Mutational analysis of a minibinder against an RsiV family protein

The target is an RsiV family protein from Mariniflexile soesokkakense.

Target sequence: KINSYQHNSLNRHTEYKNYTINFNYPLLNDSYNRTNGNFNKFINDYYINITKIESDIMASKLLCDSIEAITFKEERFIDYKIYNVNDRLVSVLFYKENFYSGAMHPSYSFDCFNFDLIRGVFMKYEDFFTQGSEEELVEIINETINKQIGKGKMYYDCWEVSSDDFFISKNNFVFNDTYIEFYFDDCVICPSYTGTYSIELPLTDLRSVLKKYGLNSLIF

Starting binder sequence: MTREEIIEKVKKLKPGEKIKLEFPDYTATGQRYPDKDENGKSIYNILKRDKDGHFIEVLIFKS

Computed backbone of the complex, before any changes:
Amino acid sequence: KINSYQHNSLNRHTEYKNYTINFNYPLLNDSYNRTNGNFNKFINDYYINITKIESDIMASKLLCDSIEAITFKEERFIDYKIYNVNDRLVSVLFYKENFYSGAMHPSYSFDCFNFDLIRGVFMKYEDFFTQGSEEELVEIINETINKQIGKGKMYYDCWEVSSDDFFISKNNFVFNDTYIEFYFDDCVICPSYTGTYSIELPLTDLRSVLKKYGLNSLIF
Amino acid sequence: MTREEIIEKVKKLKPGEKIKLEFPDYTATGQRYPDKDENGKSIYNILKRDKDGHFIEVLIFKS
Repeated sequence: KINSYQHNSLNRHTEYKNYTINFNYPLLNDSYNRTNGNFNKFINDYYINITKIESDIMASKLLCDSIEAITFKEERFIDYKIYNVNDRLVSVLFYKENFYSGAMHPSYSFDCFNFDLIRGVFMKYEDFFTQGSEEELVEIINETINKQIGKGKMYYDCWEVSSDDFFISKNNFVFNDTYIEFYFDDCVICPSYTGTYSIELPLTDLRSVLKKYGLNSLIF
Repeated sequence: MTREEIIEKVKKLKPGEKIKLEFPDYTATGQRYPDKDENGKSIYNILKRDKDGHFIEVLIFKS
């Protein structure tokens, strides 16, 4: 039996309050599985809490002393991509973009979440990979980067990730039945002009570091 | 239109401008933000959505 999700949108446009909000997010059918409700509660109460976000925008504008900051049209944007959804887990990537008054440009993030629908909790590196595997995984990542550069699929001036930088991002990944994709901050694996923030690792390359057996049984 | 041609078209935008490009299986919306970063680089965004409006990918780059 396969779990499913619904696409949801929440949009706010205010002319006199000078902001726009466009949130796109998935919700699971919580009548199917009670832990689907735990995932939905995280989304609704933490990730897209529209009432708090609007309150924060207005509070920030009231603290500003300048007409330019008060009249600046702030933006809050969230969108997502499902990498995996079944009766055991959800693997989802969120793209978040916030444009604040006074900023030169938006701030953005790629937030990866892996939610265990059996236990009702978020999973971490240690739920997928063998203990102490981080250094070996960095080697696999860097081999993959070098191969992609050699094939012309990544810019030649992208570079290897350091173990320290990987440690910071080691929980920031999504996966499907064929690959795991790690997302990094700007300038961690490539220069800003490339627009490249992630690396895909085929599951077949990860057998030595994965906790569970089989290509089609990543964590199960 | 190739990915590189889309990037080059977006790079030609004036600060604060936006462009929407329609293709048979996706749309690409590009924009150039009005200010430059701390290193004097312009910041660009290209957001791709499928024909049902679902997010495919975003490319955020500086030039």

All structures and binding effects described here are computed rather than measured.

1. The first mutant carries p.Ile60Tyr in the binder's fourth strand, where isoleucine rests against target Tyr95 and Tyr108. It underperforms in silico against the parent, meaning the best design so far, and is discarded. The mutant cannot be placed reliably on the target; possibly the larger ring crowds the two tyrosines.

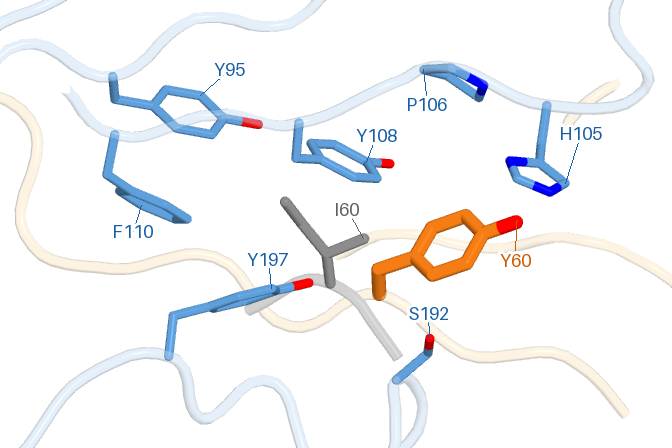
Close-up of p.Ile60Tyr, with the old side chain gray, the new one orange and target residues, including Tyr95 and Tyr108, blue. In every panel, a dashed line is a polar contact in that particular model; the text counts only contacts that most of the models share.

2. Mutations p.Arg49His and p.Ile60Met replace an arginine that forms a salt bridge with target Asp79 and the isoleucine beside target Tyr95 and Tyr108. The modelled interaction gets weaker. No dependable binding geometry emerges, and either mutation could be responsible.

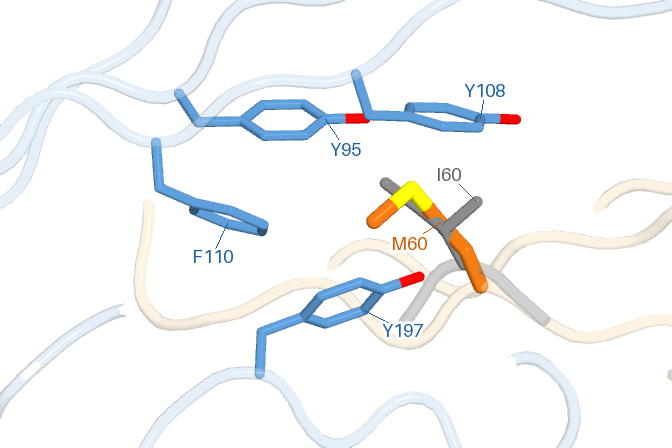
Mutation p.Ile60Met with target Tyr95, Tyr108, Phe110 and Tyr197.

3. In the fourth strand, p.Phe61His and p.Lys62Asn replace a ring lying against target Tyr193 and a lysine that grazes it. This mutant is predicted to bind worse. Its placement is uncertain, but smaller polar side chains may cover the tyrosine less well.

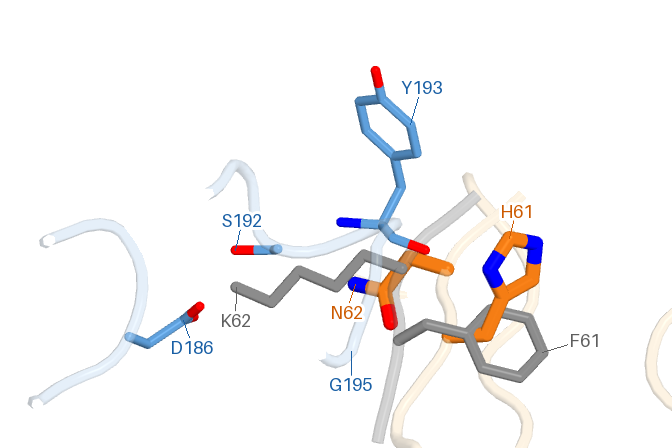
Mutations p.Phe61His and p.Lys62Asn with target Ser192 and Tyr193.

4. The same two neighbours of target Tyr193 now undergo p.Phe61Leu and p.Lys62Pro. The pair underperforms in silico. New contacts cannot be assigned, although proline, which lacks a backbone hydrogen-bond donor, could disturb the strand.

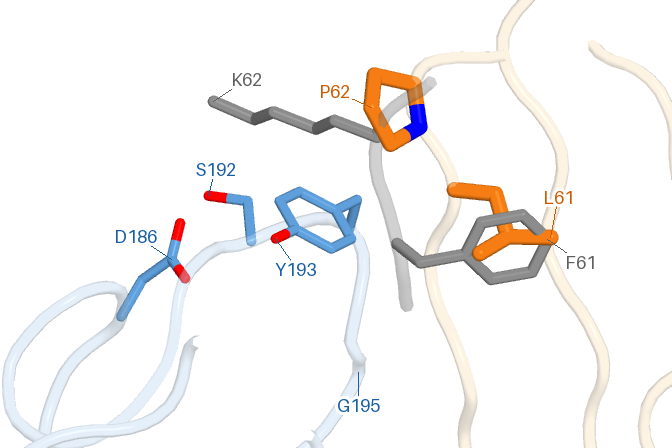
Mutations p.Phe61Leu and p.Lys62Pro with target Ser192, Tyr193 and Gly195.

5. This mutant combines p.Glu38Arg, p.Arg49Lys and p.Phe55Tyr. In the parent, Glu38 brushes target Met104, Arg49 pairs with target Asp79, and Phe55 contacts target Asp79, Lys81 and Tyr95. Predicted binding is worse, and without a trustworthy complex the charge reversal cannot be weighed against the two conservative changes.

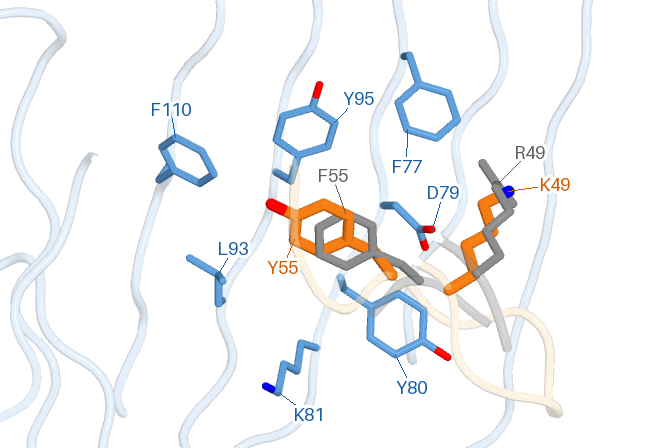
Mutations p.Arg49Lys and p.Phe55Tyr with target Asp79, Lys81 and Tyr95.

6. Next come p.Tyr33Arg, p.Arg49Tyr and p.Lys62Met. The binder's loop residue Tyr33 hydrogen-bonds to target Glu97 and touches target Phe99 and Pro106, while Arg49 pairs with target Asp79 and Lys62 grazes target Tyr193. The mutant outperforms in silico and becomes the parent. Arg33 keeps the packing and forms salt bridges with target Glu75 and Glu97, Met62 lies against target Ser192 and Tyr193, and Tyr49 gives up its predecessor's salt bridge. Binder Glu38 gains a hydrogen bond to target His105, while binder Asn45 loses one to target Glu97. Matching two acids with a positive charge plausibly helps, but no mutation is tested alone.

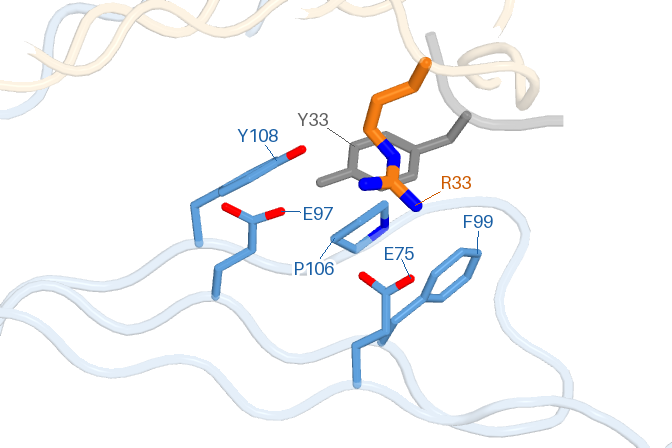
Mutation p.Tyr33Arg with target Glu75, Glu97, Phe99 and Pro106.

7. Mutations p.Phe55Arg and p.Ile60Thr replace a ring contacting target Asp79, Tyr80 and Tyr95 and an isoleucine contacting target Tyr95, Tyr108 and Gly195. The modelled interaction gets much weaker. No reliable arrangement is found, perhaps because both polar replacements suit this aromatic surface poorly.

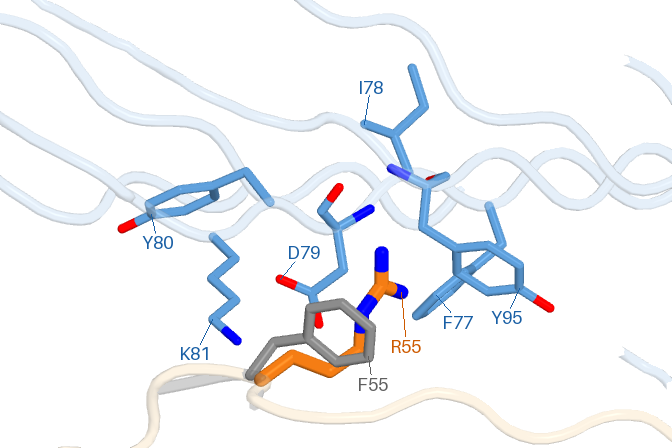
Mutation p.Phe55Arg, superimposed on the parent's pose, with target Asp79, Tyr80 and Tyr95.

8. With p.Ile43Met and p.His54Tyr, the binder changes a third-strand residue touching target His105 and a loop residue that just reaches target Tyr5, His7 and Tyr80. It is predicted to bind far better, and both mutations are carried forward. Met43 contacts target His105 and Pro106, and Tyr54 settles against target His7, although binder Glu38 loses its contact with target His105. Flexible, unbranched methionine may follow the target loop more closely, but this pair does not separate the two contributions.

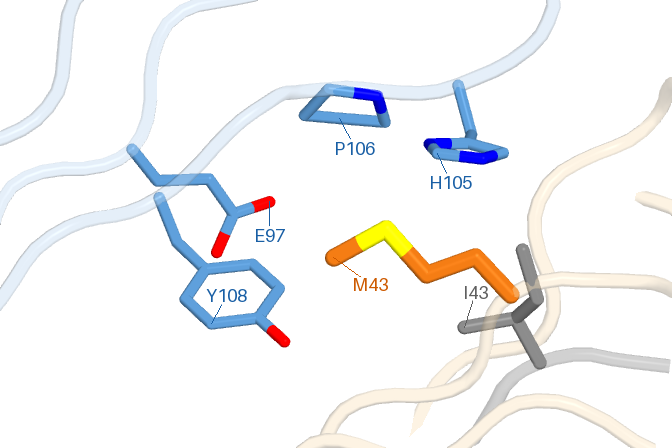
Mutation p.Ile43Met with target His105, Pro106 and Tyr108.

9. The single mutation p.Asn45Asp alters a third-strand residue hydrogen-bonded to target Glu97. The modelled interaction gets stronger, making this mutant the parent. Asp45 touches and hydrogen-bonds to target Tyr108, and binder Met62 gains a backbone hydrogen bond with target Tyr193. These gains apparently outweigh the cost of a negative charge close to target Glu97.

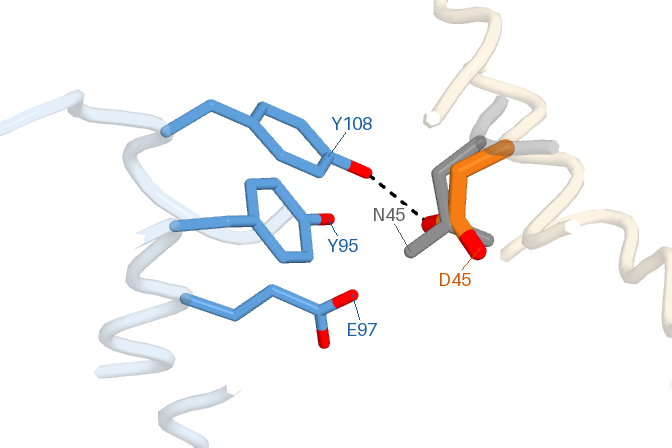
Mutation p.Asn45Asp with target Tyr95, Glu97 and Tyr108.

10. Mutations p.Met43Phe and p.Phe55Leu replace the methionine now against target His105 and Tyr108 and the ring against target Asp79, Tyr80 and Tyr95. The mutant underperforms in silico. Phe43 trades target Tyr108 for Ser192, and Leu55 no longer reaches target Tyr95. Losing these aromatic partners may cost more than a new hydrogen bond from binder Tyr49 to target Asp79 returns.

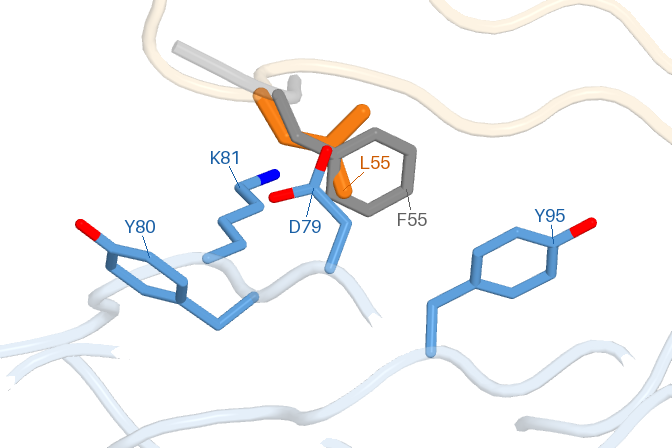
Mutation p.Phe55Leu with target Asp79, Tyr80 and Tyr95.

11. Here p.Arg33Met accompanies p.Ile60Ser. The parent's Arg33 pairs with target Glu75 and Glu97, and its Ile60 rests on target Tyr108 and Gly195. Binding is predicted to be far worse. The geometry is unresolved, but methionine cannot form salt bridges and serine offers little nonpolar surface, so either loss could matter.

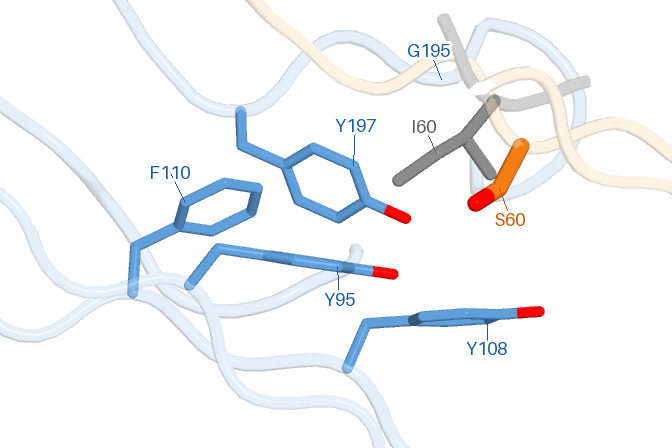
Mutation p.Ile60Ser with target Tyr95, Tyr108 and Gly195.

12. The reversion p.Met43Ile changes only the residue lying on target His105 and Tyr108. It underperforms greatly in silico. Ile43 keeps just the histidine contact, binder Asp45 also loses its hold on target Tyr108, and binder Asp35 leaves target Met104. This isolates the value of methionine in this parent and suggests that it supports neighbouring contacts as well as its own.

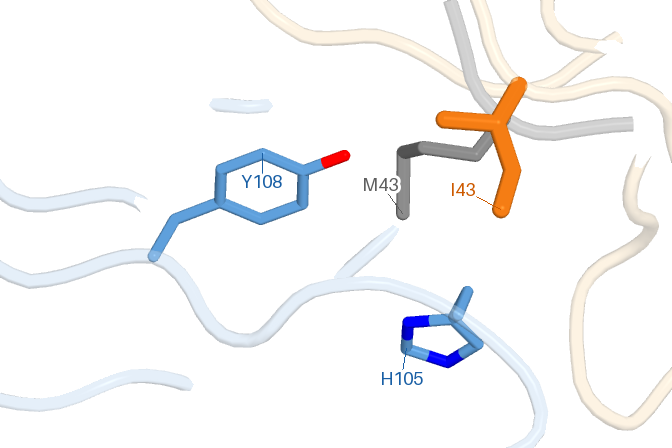
Mutation p.Met43Ile with target His105 and Tyr108.

13. Mutations p.Asp45Val, p.Leu47Phe and p.Met62Leu affect, respectively, the binder's contacts with target Tyr108, with Phe77 and Tyr95, and with Tyr193. The modelled interaction gets much weaker. Val45 makes only glancing contacts, Phe47 keeps the same partners, and Leu62 shifts its backbone hydrogen bond to target Ser192. The missing bond to target Tyr108 is one plausible cause.

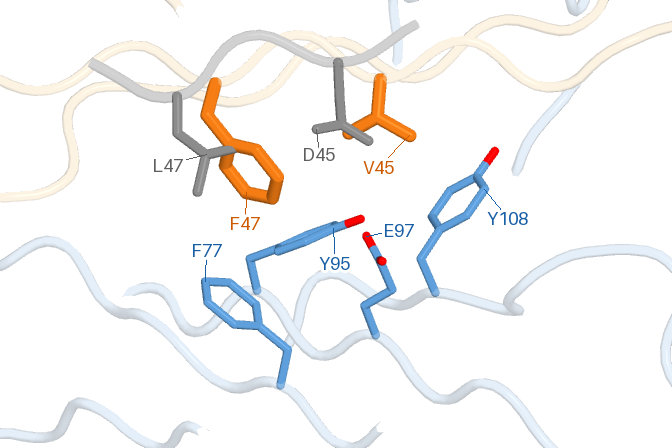
Mutations p.Asp45Val and p.Leu47Phe with target Phe77, Tyr95 and Tyr108.

14. In this mutant, p.Asp45Met replaces the hydrogen-bond partner of target Tyr108, and p.Phe61Tyr alters a ring that now only skims target Tyr193. Predicted binding is far worse. Tyr61 spreads over target Tyr193, Thr194 and Gly195, while Met45 lies against target Glu97, which loses its salt bridge to binder Arg33. Added packing seems unable to replace the polar contacts.

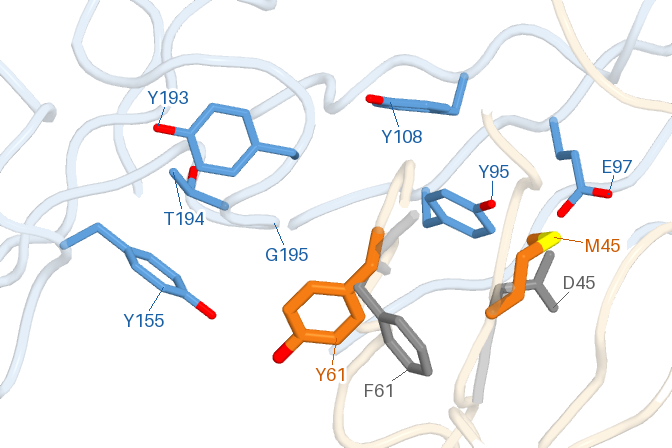
Mutations p.Asp45Met and p.Phe61Tyr with target Glu97, Tyr108 and Tyr193.

15. Mutations p.Asp35Gly and p.Ile60Val trim a loop residue touching target Met104 and the isoleucine on target Tyr108 and Gly195. The mutant underperforms in silico. Val60 contacts target Tyr108, Phe110 and Tyr197, but Gly35 scarcely reaches the target and binder Asp45 separates from target Tyr108. A looser loop or a shifted strand could be responsible.

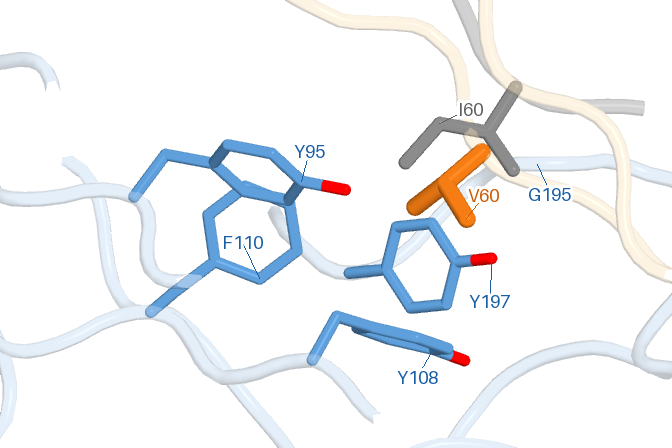
Mutation p.Ile60Val with target Tyr108, Phe110 and Tyr197.

16. Together, p.Arg33Tyr, p.Asp35Tyr and p.Met43Ile change the residues facing the target's Met104 to Pro106 loop, including the arginine paired with target Glu75 and Glu97. The modelled interaction gets much weaker. No contacts can be trusted, although the result agrees with that of p.Met43Ile alone.

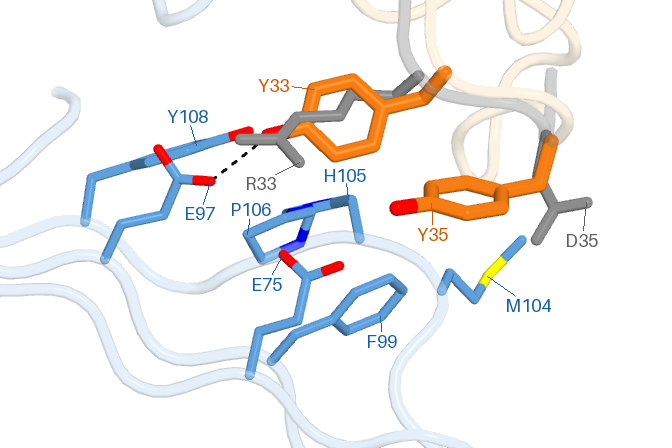
Mutations p.Arg33Tyr and p.Asp35Tyr with target Glu75, Glu97 and Met104.

17. Mutations p.Asp45Asn, p.Leu47Tyr and p.Phe55Tyr replace the aspartate bonded to target Tyr108 and two nonpolar residues touching target Tyr95. The mutant is predicted to bind far worse. Its placement is undetermined, but it undoes the change made in mutant 9 and adds hydroxyl groups that may be costly to bury.

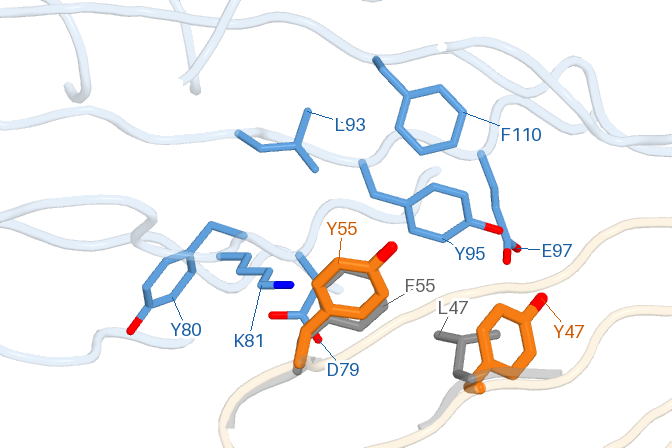
Mutations p.Leu47Tyr and p.Phe55Tyr, superimposed on the parent's pose, with target Asp79, Tyr80 and Tyr95.

The best design overall is mutant 9, which carries p.Tyr33Arg, p.Ile43Met, p.Asn45Asp, p.Arg49Tyr, p.His54Tyr and p.Lys62Met. It is predicted to bind far better than the starting binder, and its interface is modelled with confidence.

Final binder sequence: MTREEIIEKVKKLKPGEKIKLEFPDYTATGQRRPDKDENGKSMYDILKYDKDGYFIEVLIFMS

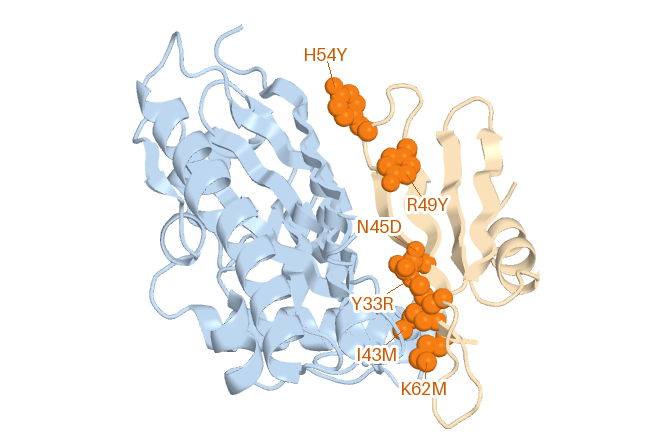
The final complex, with the target pale blue, the binder pale orange and side chains that differ from the start as orange spheres.

The predictions favor a binder that covers the target's aromatic strands with nonpolar side chains and adds a few well-placed polar contacts. The clearest preferences, each isolated by a single mutation, are flexible Met43 against target His105 and Tyr108, and Asp45 hydrogen-bonded to that same tyrosine despite a nearby acid. Evidence from combined mutations supports positively charged Arg33 at target Glu75 and Glu97, aromatic Tyr54 at target His7, and Met62 along target Tyr193. Binder Leu47, Phe55, Val58 and Ile60 supply the nonpolar face over target Phe77, Tyr95, Tyr108 and Phe110, whereas the salt bridge to target Asp79 appears dispensable.

The predictions disfavor isoleucine at binder position 43 and tyrosine at position 60. More tentatively, since other mutations accompany them, they argue against removing the charge from Arg33, putting a nonpolar residue at position 45, or replacing Phe55, Ile60 or Phe61 even with a similar side chain.